Target, a bacterial DUF4160 domain-containing protein: MPTVAIINGIRVEFYFDEDPPPHFHARYAEFIAQIEIERLVIVKGSLPNPQLRMVQEWASSRREQLRAAWEACASGSNPGRIP

Starting antibody Fv: VH: EVQLVQSGAEVKKPGASVKVSCKASGYTFTHGKIYWVRQAPGQGLEWIGEINANDGDTNFNEKFKSRATLTVDTSTSTAYLELSSLRSEDTAVYYCARRGSRSYWGQGTLVTVSS VL: DIQMTQSPSSLSASVGDRVTITCKASQNVYYFLAWFQQKPGKAPKGLIRSADTLLSGVPSRFSGSGSGTDFTLTISSLQPEDFATYYCQQYESLPWTFGQGTKVEIK

A model of the two together, with the target as the first chain:
Amino acid sequence: MPTVAIINGIRVEFYFDEDPPPHFHARYAEFIAQIEIERLVIVKGSLPNPQLRMVQEWASSRREQLRAAWEACASGSNPGRIP
Amino acid sequence: EVQLVQSGAEVKKPGASVKVSCKASGYTFTHGKIYWVRQAPGQGLEWIGEINANDGDTNFNEKFKSRATLTVDTSTSTAYLELSSLRSEDTAVYYCARRGSRSYWGQGTLVTVSS
Amino acid sequence: DIQMTQSPSSLSASVGDRVTITCKASQNVYYFLAWFQQKPGKAPKGLIRSADTLLSGVPSRFSGSGSGTDFTLTISSLQPEDFATYYCQQYESLPWTFGQGTKVEIK
Repeated sequence: MPTVAIINGIRVEFYFDEDPPPHFHARYAEFIAQIEIERLVIVKGSLPNPQLRMVQEWASSRREQLRAAWEACASGSNPGRIP
Repeated sequence: EVQLVQSGAEVKKPGASVKVSCKASGYTFTHGKIYWVRQAPGQGLEWIGEINANDGDTNFNEKFKSRATLTVDTSTSTAYLELSSLRSEDTAVYYCARRGSRSYWGQGTLVTVSS
Repeated sequence: DIQMTQSPSSLSASVGDRVTITCKASQNVYYFLAWFQQKPGKAPKGLIRSADTLLSGVPSRFSGSGSGTDFTLTISSLQPEDFATYYCQQYESLPWTFGQGTKVEIK
């Protein structure tokens, strides 16, 4: 599973061969959440509120990079890191 | 329509190698991974490994890593599993598969290893 | 390796029955759990991914639930075409591992 960022112990991951809507996975300790890129809402799983807010704030200015990572994985390419 | 079509059944002697093909159609072959699973007679499913058709990157079940080779030929949209140093316990149906919004499995290839 | 244990190993049921199959993982697999159906002489067919998401073309009588280590496949009203062996599979951590299977027979 490609990891594109680590944010204060929160691992942001993309998986190959996943269905729309475009989303990423945020993993923190025993928690994992599937977060839709455009709306930045949890669609599966959970995160503690502080970690969810950190991910949402980080992602809110990086939607274009997150869309590119989704499209790279959809085409079988590794997405790289998102600074 | 996505299809995975595998090569025909094989009969091998212990110590030989076998190469099973999996021809993909109905999607962009370099988009995603092909994974390989086997099933011995009357037994469950066992994951062998996977290959990214875009760059050839592989992951293996450690059990098979020393004897299994996974390759792709993008010009023919075909993935290959080669298993060497065959033993009777390698007798199984070998499947190729792909994840997605629908189930994508090849029809299976029976490999029989007998002395 | 993450071990996947299914219960029961086999069951017999009548058309129209509600059938429940469980799958337990030896460690947390979050929601990375798939269910497959296999009929004799055929390749496995995917039913559910992500614990509870039906694949396209799968009848709505199939449903999945659970997270973490405990998962359930339910067939709400068993049909004659549903006799098969069912497998769970985790895909959280390599190597991907399958449960041993649950054979569902029609009485």

The site combines strand residues H25, R27 and F31 to Q34 with the loops carrying Y15 to D19, A29, E30 and K44, and the stretch from S75 to N78. Binder residues are marked HC (heavy chain) or LC (light chain) and numbered sequentially along each chain; unmarked residues belong to the target. At the start, the HC faces F16, D17 and S75 to S77, while the LC lays aromatic rings around H25 and I32 and pairs charges with D19, R27 and K44. All structures and binding effects are predictions, and none of these binders has been made or assayed.

The first candidate carries HC K33R in CDR-H1, and its predicted affinity is higher than that of the starting design. The lysine rests against F16. Arginine keeps that contact and adds a hydrogen bond to the G76 backbone, probably because its longer side chain can reach both loops. Next door, HC G32 gains a main-chain hydrogen bond with the S75 backbone, while HC N54 loses contact with G76. This candidate becomes the current lead.

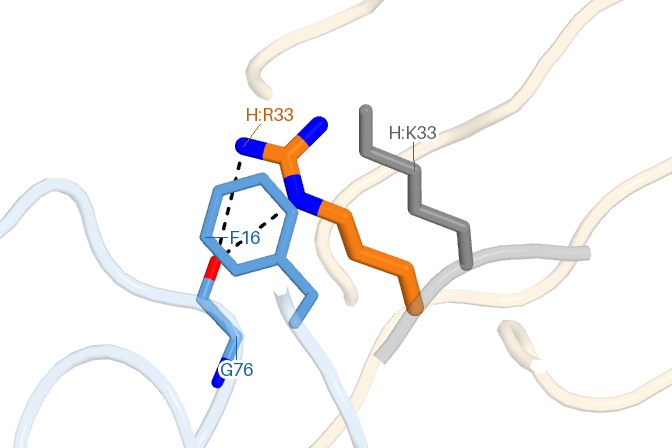
HC K33R with target F16 and G76, showing the old side chain in gray, the new one in orange and the target residues in blue. The close-ups each come from a single predicted structure, whose polar contacts are dashed; the discussion ignores those that don't recur across predictions.

With HC H31K, also in CDR-H1, the binder is predicted to bind better. Histidine and lysine both lie against S75, so the direct contact does not explain the gain. Nearby, HC R33 now leans on G76 and HC N52 hydrogen-bonds to S77, which suggests a closer fit along this stretch. The swap is kept.

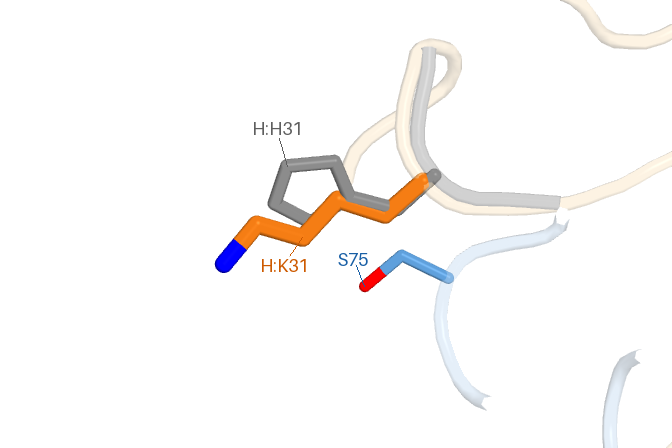
HC H31K beside target S75.

HC R99K, in CDR-H3, leaves predicted affinity about the same. Both side chains are long and positive, and both sit against the acidic D17, so the guanidinium group appears to offer no special advantage. The current lead retains arginine.

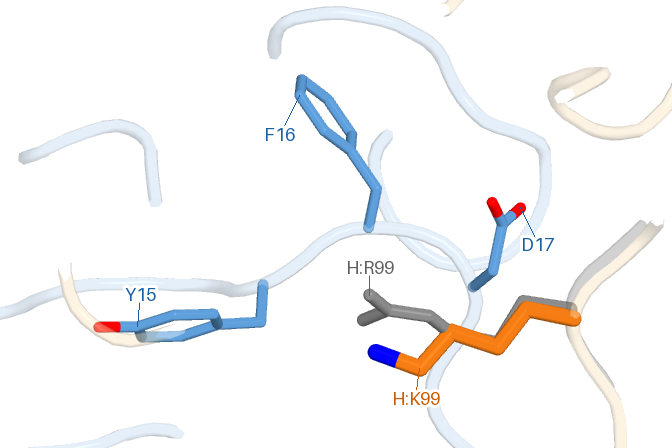
HC R99K with target Y15, F16 and D17.

The CDR-L2 swap LC T53D makes little difference to predicted affinity. The threonine's hydrogen bond to K44 becomes a salt bridge, while the bond between HC N52 and S77 disappears. LC D52 already pairs with K44, so a second carboxylate may add little by itself. The current lead is unchanged.

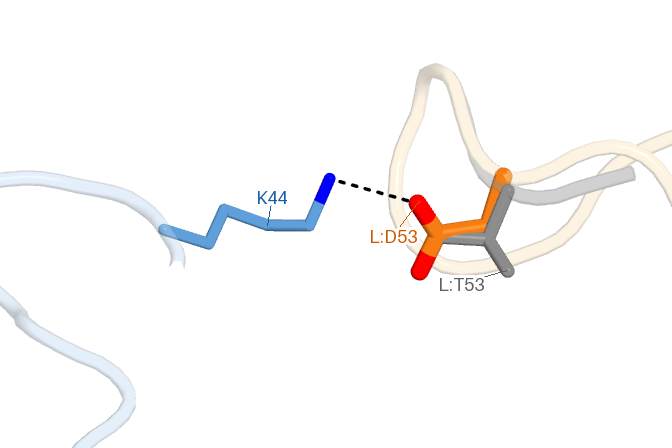
LC T53D beside target K44.

For HC K31G, predicted affinity is lower. Lysine lies against S75, whereas glycine only grazes A74 and S75, and HC D57 also loses its hydrogen bond to N78. Removing the side chain probably costs surface contact and may make CDR-H1 more flexible. Lysine stays.

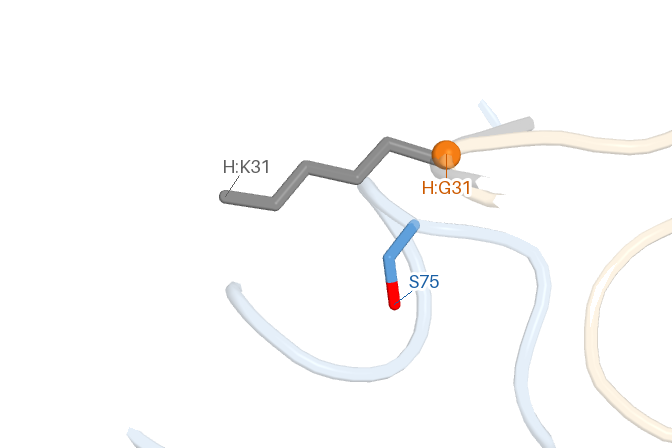
HC K31G beside target S75.

A candidate combining HC S101G with LC Y31R, LC F32Y and LC D52N is predicted to bind far worse. It has no reliable modelled position on the target, so its new contacts are unknown. In the current lead, the HC S101 backbone bonds to D19, LC Y31 and LC F32 cover H25 and I32, and LC D52 pairs with K44. Putting arginine near K44 while removing a neighboring negative charge could be unfavorable, but no single swap can be blamed. None is kept.

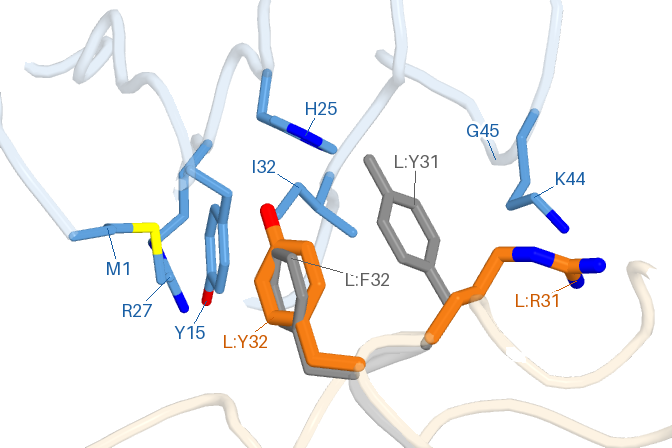
LC F32Y and LC Y31R laid onto the earlier design's pose, with target residues including Y15, H25, I32 and K44.

When HC K31Y, HC G32Q, LC Y31L and LC Y91L are made together, predicted affinity is much lower. No dependable binding arrangement emerges here either. The HC swaps alter the residues that meet S75, and the LC swaps remove both the tyrosine bonded to H25 and Q34 and the one resting on Y15. Both halves of the interface may be disturbed, though the individual effects cannot be separated. The set is dropped.

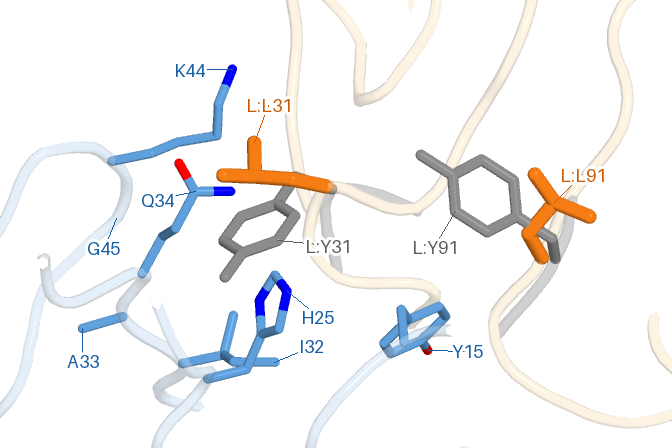
LC Y31L and LC Y91L laid onto the earlier design's pose, with target residues including Y15, H25, I32 and Q34.

The combination of HC A53P, HC D57E, LC R49K and LC T53D is predicted to bind better. At LC framework position 49, arginine by now only brushes D17, and lysine restores the salt bridge with D19 seen in the starting design. LC D53 again pairs with K44. In CDR-H2, HC E57 keeps the hydrogen bond to N78, and HC P53, like the alanine, makes no lasting contact, although proline may stiffen the loop. LC T53D was neutral alone, so the gain probably involves the other swaps, but it cannot be assigned to any one. All four enter the current lead.

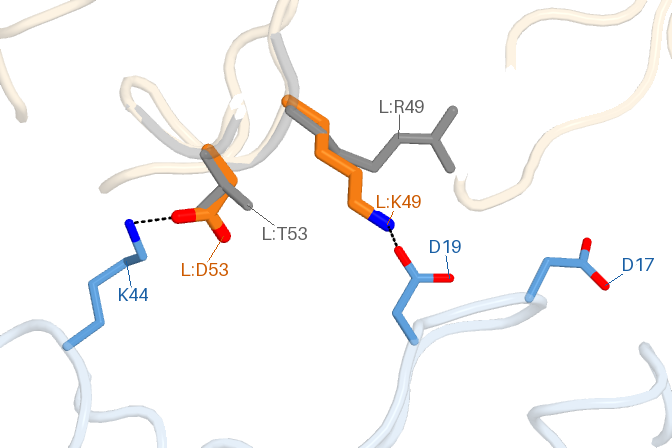
LC R49K and LC T53D with target D17, D19 and K44.

Predicted affinity is lower with LC F32M in CDR-L1. Phenylalanine sits against Y15, H25 and I32. Methionine keeps Y15 and I32 and reaches M1, but loses H25. A flexible chain seems a poor substitute for a flat ring between these aromatic and aliphatic groups, and the swap is set aside.

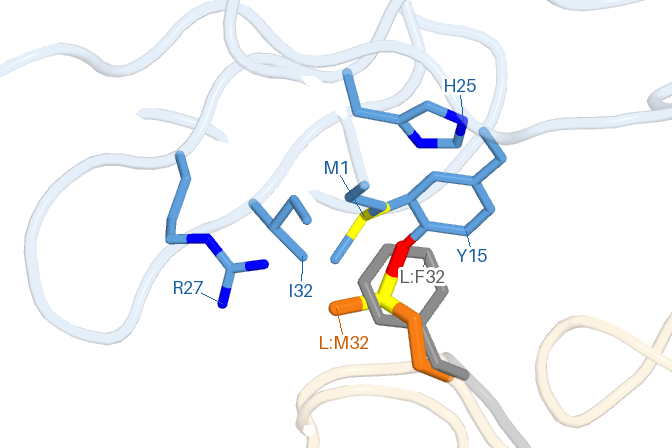
LC F32M among target M1, Y15, H25, R27 and I32.

LC Y31L, now made alone, is predicted to bind worse. The tyrosine hydrogen-bonds to H25 and the Q34 backbone while lying against H25, I32 and K44. Leucine holds only the contacts with I32 and K44. Hydrophobic bulk therefore seems insufficient where the target also offers polar partners, and the current lead keeps tyrosine.

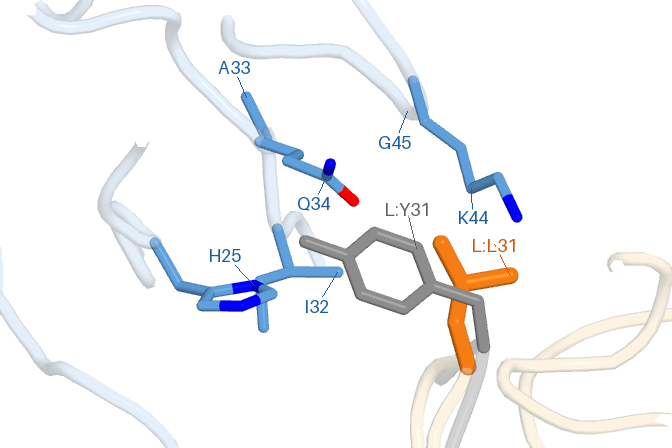
LC Y31L with target residues including H25, I32, Q34 and K44.

Introducing LC F32V gives a lower predicted affinity. Valine still meets Y15 but gives up the phenylalanine's contacts with H25 and I32. The short, branched side chain is probably unable to span this patch, and it is not adopted.

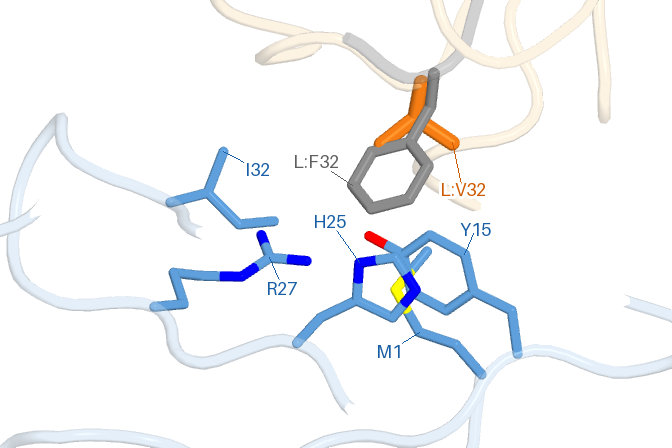
LC F32V among target M1, Y15, H25, R27 and I32.

The candidate with HC N52W in CDR-H2 is predicted to bind far worse. Asparagine hydrogen-bonds to the G76 backbone; tryptophan instead lies against F16 and G76. HC R33 loses its hold on both of those residues and forms a salt bridge with D17, and the bond between HC G32 and S75 breaks. HC N54 picks up a bond to the G76 backbone, which does not make up the loss. The large indole appears to crowd the arginine out of its place, and the swap is discarded.

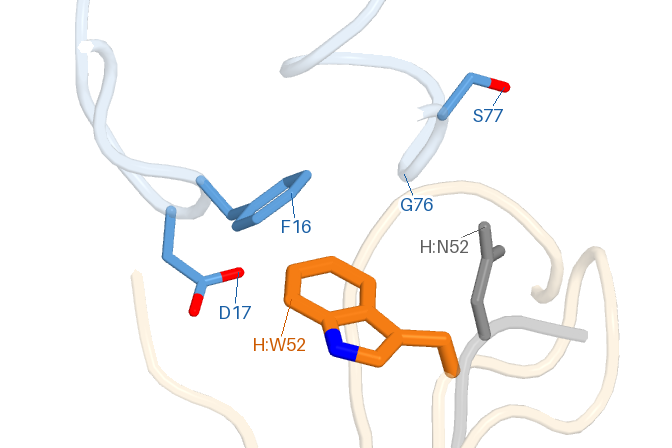
HC N52W with target F16, D17, G76 and S77.

Predicted affinity is essentially unchanged by HC S101N in CDR-H3. The hydrogen bond to D19 comes from the binder's backbone and survives, and asparagine adds some contact with the same residue. A main-chain interaction may explain why either polar side chain serves. Serine remains in the current lead.

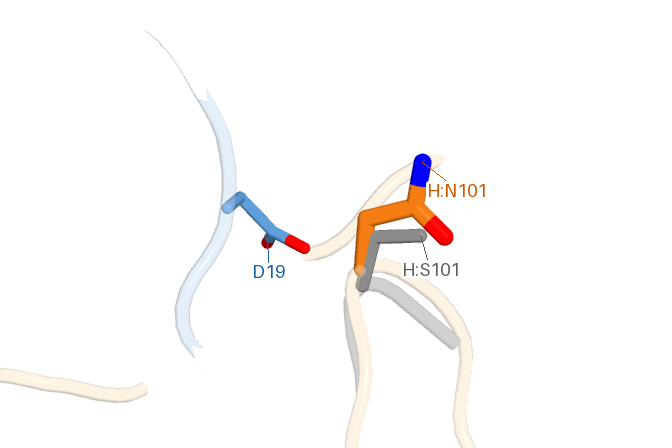
HC S101N beside target D19.

With HC R33L, predicted affinity is lower. Leucine keeps the F16 contact and its backbone bonds to D17, but the arginine's contact and hydrogen bond with G76 are gone. HC G32 also releases S75, HC E57 releases N78 and LC F32 leaves H25, although HC N54 gains contacts with G76 and S77. Like the original lysine, leucine meets F16 without bonding to G76, supporting the inference that bridging the two loops matters. Arginine stays.

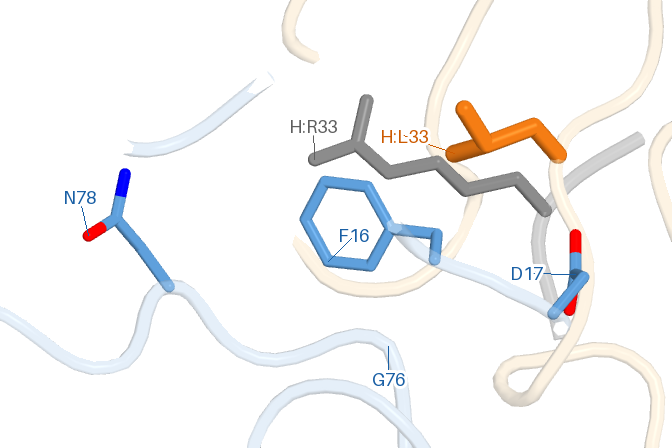
HC R33L with target F16, D17, G76 and N78.

LC Y91Q, in CDR-L3, is predicted to bind better. The tyrosine makes only marginal contact with M1 and Y15 in the current lead. With glutamine there, the binder's backbone hydrogen-bonds to Y15, and HC R99 gains a bond to the F16 backbone. Neither bond uses the new side chain, so removing the ring may simply let the CDR3 loops settle against the target. The swap is carried forward.

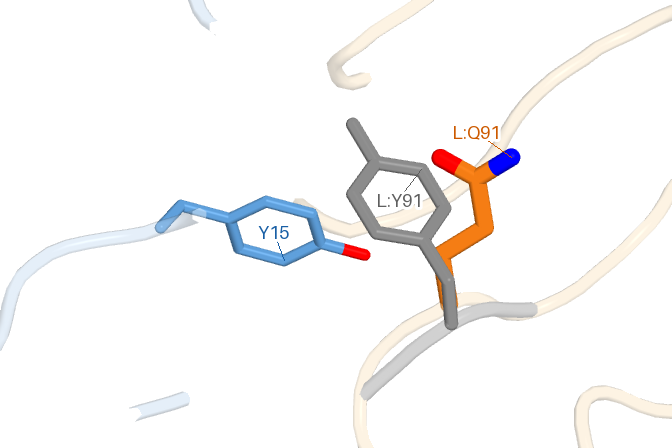
LC Y91Q beside target Y15.

For LC F32Y on its own, predicted affinity is lower. Tyrosine keeps the contacts with M1, Y15 and I32, but trades the ring's packing against H25 for a hydrogen bond. HC R99 also loses its bond to the F16 backbone and rests against D17. Methionine, valine and tyrosine all give up the packing against H25, which suggests that it is worth more than an added polar bond. Phenylalanine is retained.

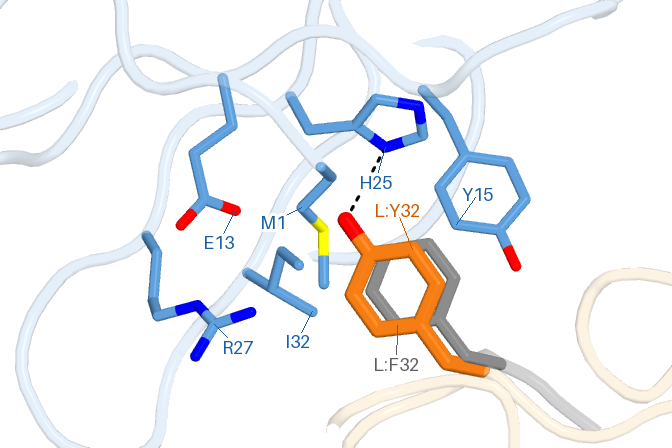
LC F32Y with target residues including M1, Y15, H25 and I32.

The best design overall carries H31K, K33R, A53P and D57E in the HC, and R49K, T53D and Y91Q in the LC. Its predicted affinity is far higher than that of the start, and its interface is modelled with confidence.

Final Fv: VH: EVQLVQSGAEVKKPGASVKVSCKASGYTFTKGRIYWVRQAPGQGLEWIGEINPNDGETNFNEKFKSRATLTVDTSTSTAYLELSSLRSEDTAVYYCARRGSRSYWGQGTLVTVSS VL: DIQMTQSPSSLSASVGDRVTITCKASQNVYYFLAWFQQKPGKAPKGLIKSADDLLSGVPSRFSGSGSGTDFTLTISSLQPEDFATYYCQQQESLPWTFGQGTKVEIK

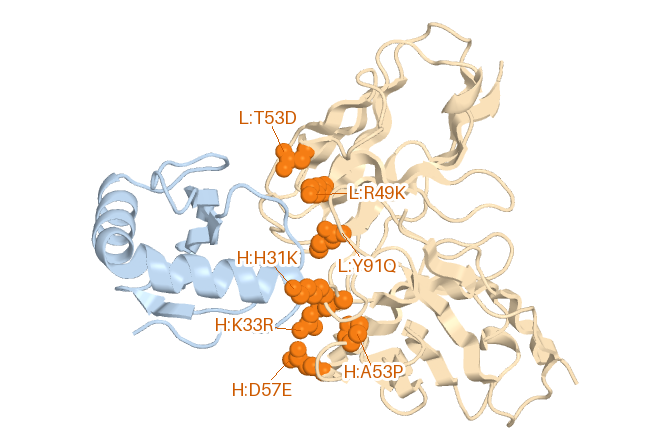
The whole final complex, with the target in pale blue, the binder in pale orange and the side chains that differ from the start as orange spheres.

Over H25 and I32, the predictions favor specific aromatic rings: tyrosine at LC 31, which also hydrogen-bonds to H25 and the Q34 backbone, and phenylalanine at LC 32, which extends to Y15. LC Y30 covers the adjoining edge, though it was never varied. Beside Y15, glutamine is preferred to tyrosine at LC 91.

Along S75 to N78, they favor backbone hydrogen bonding supported by arginine at HC 33, which links F16 to G76, a compact asparagine at HC 52 and lysine at HC 31. Opposite charges meet elsewhere, with LC K49 facing D19, LC D52 and LC D53 facing K44, and LC E92 facing R27, although no single pair is shown to raise predicted affinity. HC 99 and HC 101 tolerate the conservative swaps tried.

The changes to avoid, on these predictions, are tryptophan at HC 52, glycine at HC 31, leucine at HC 33 or LC 31, and an aliphatic side chain or added hydroxyl at LC 32.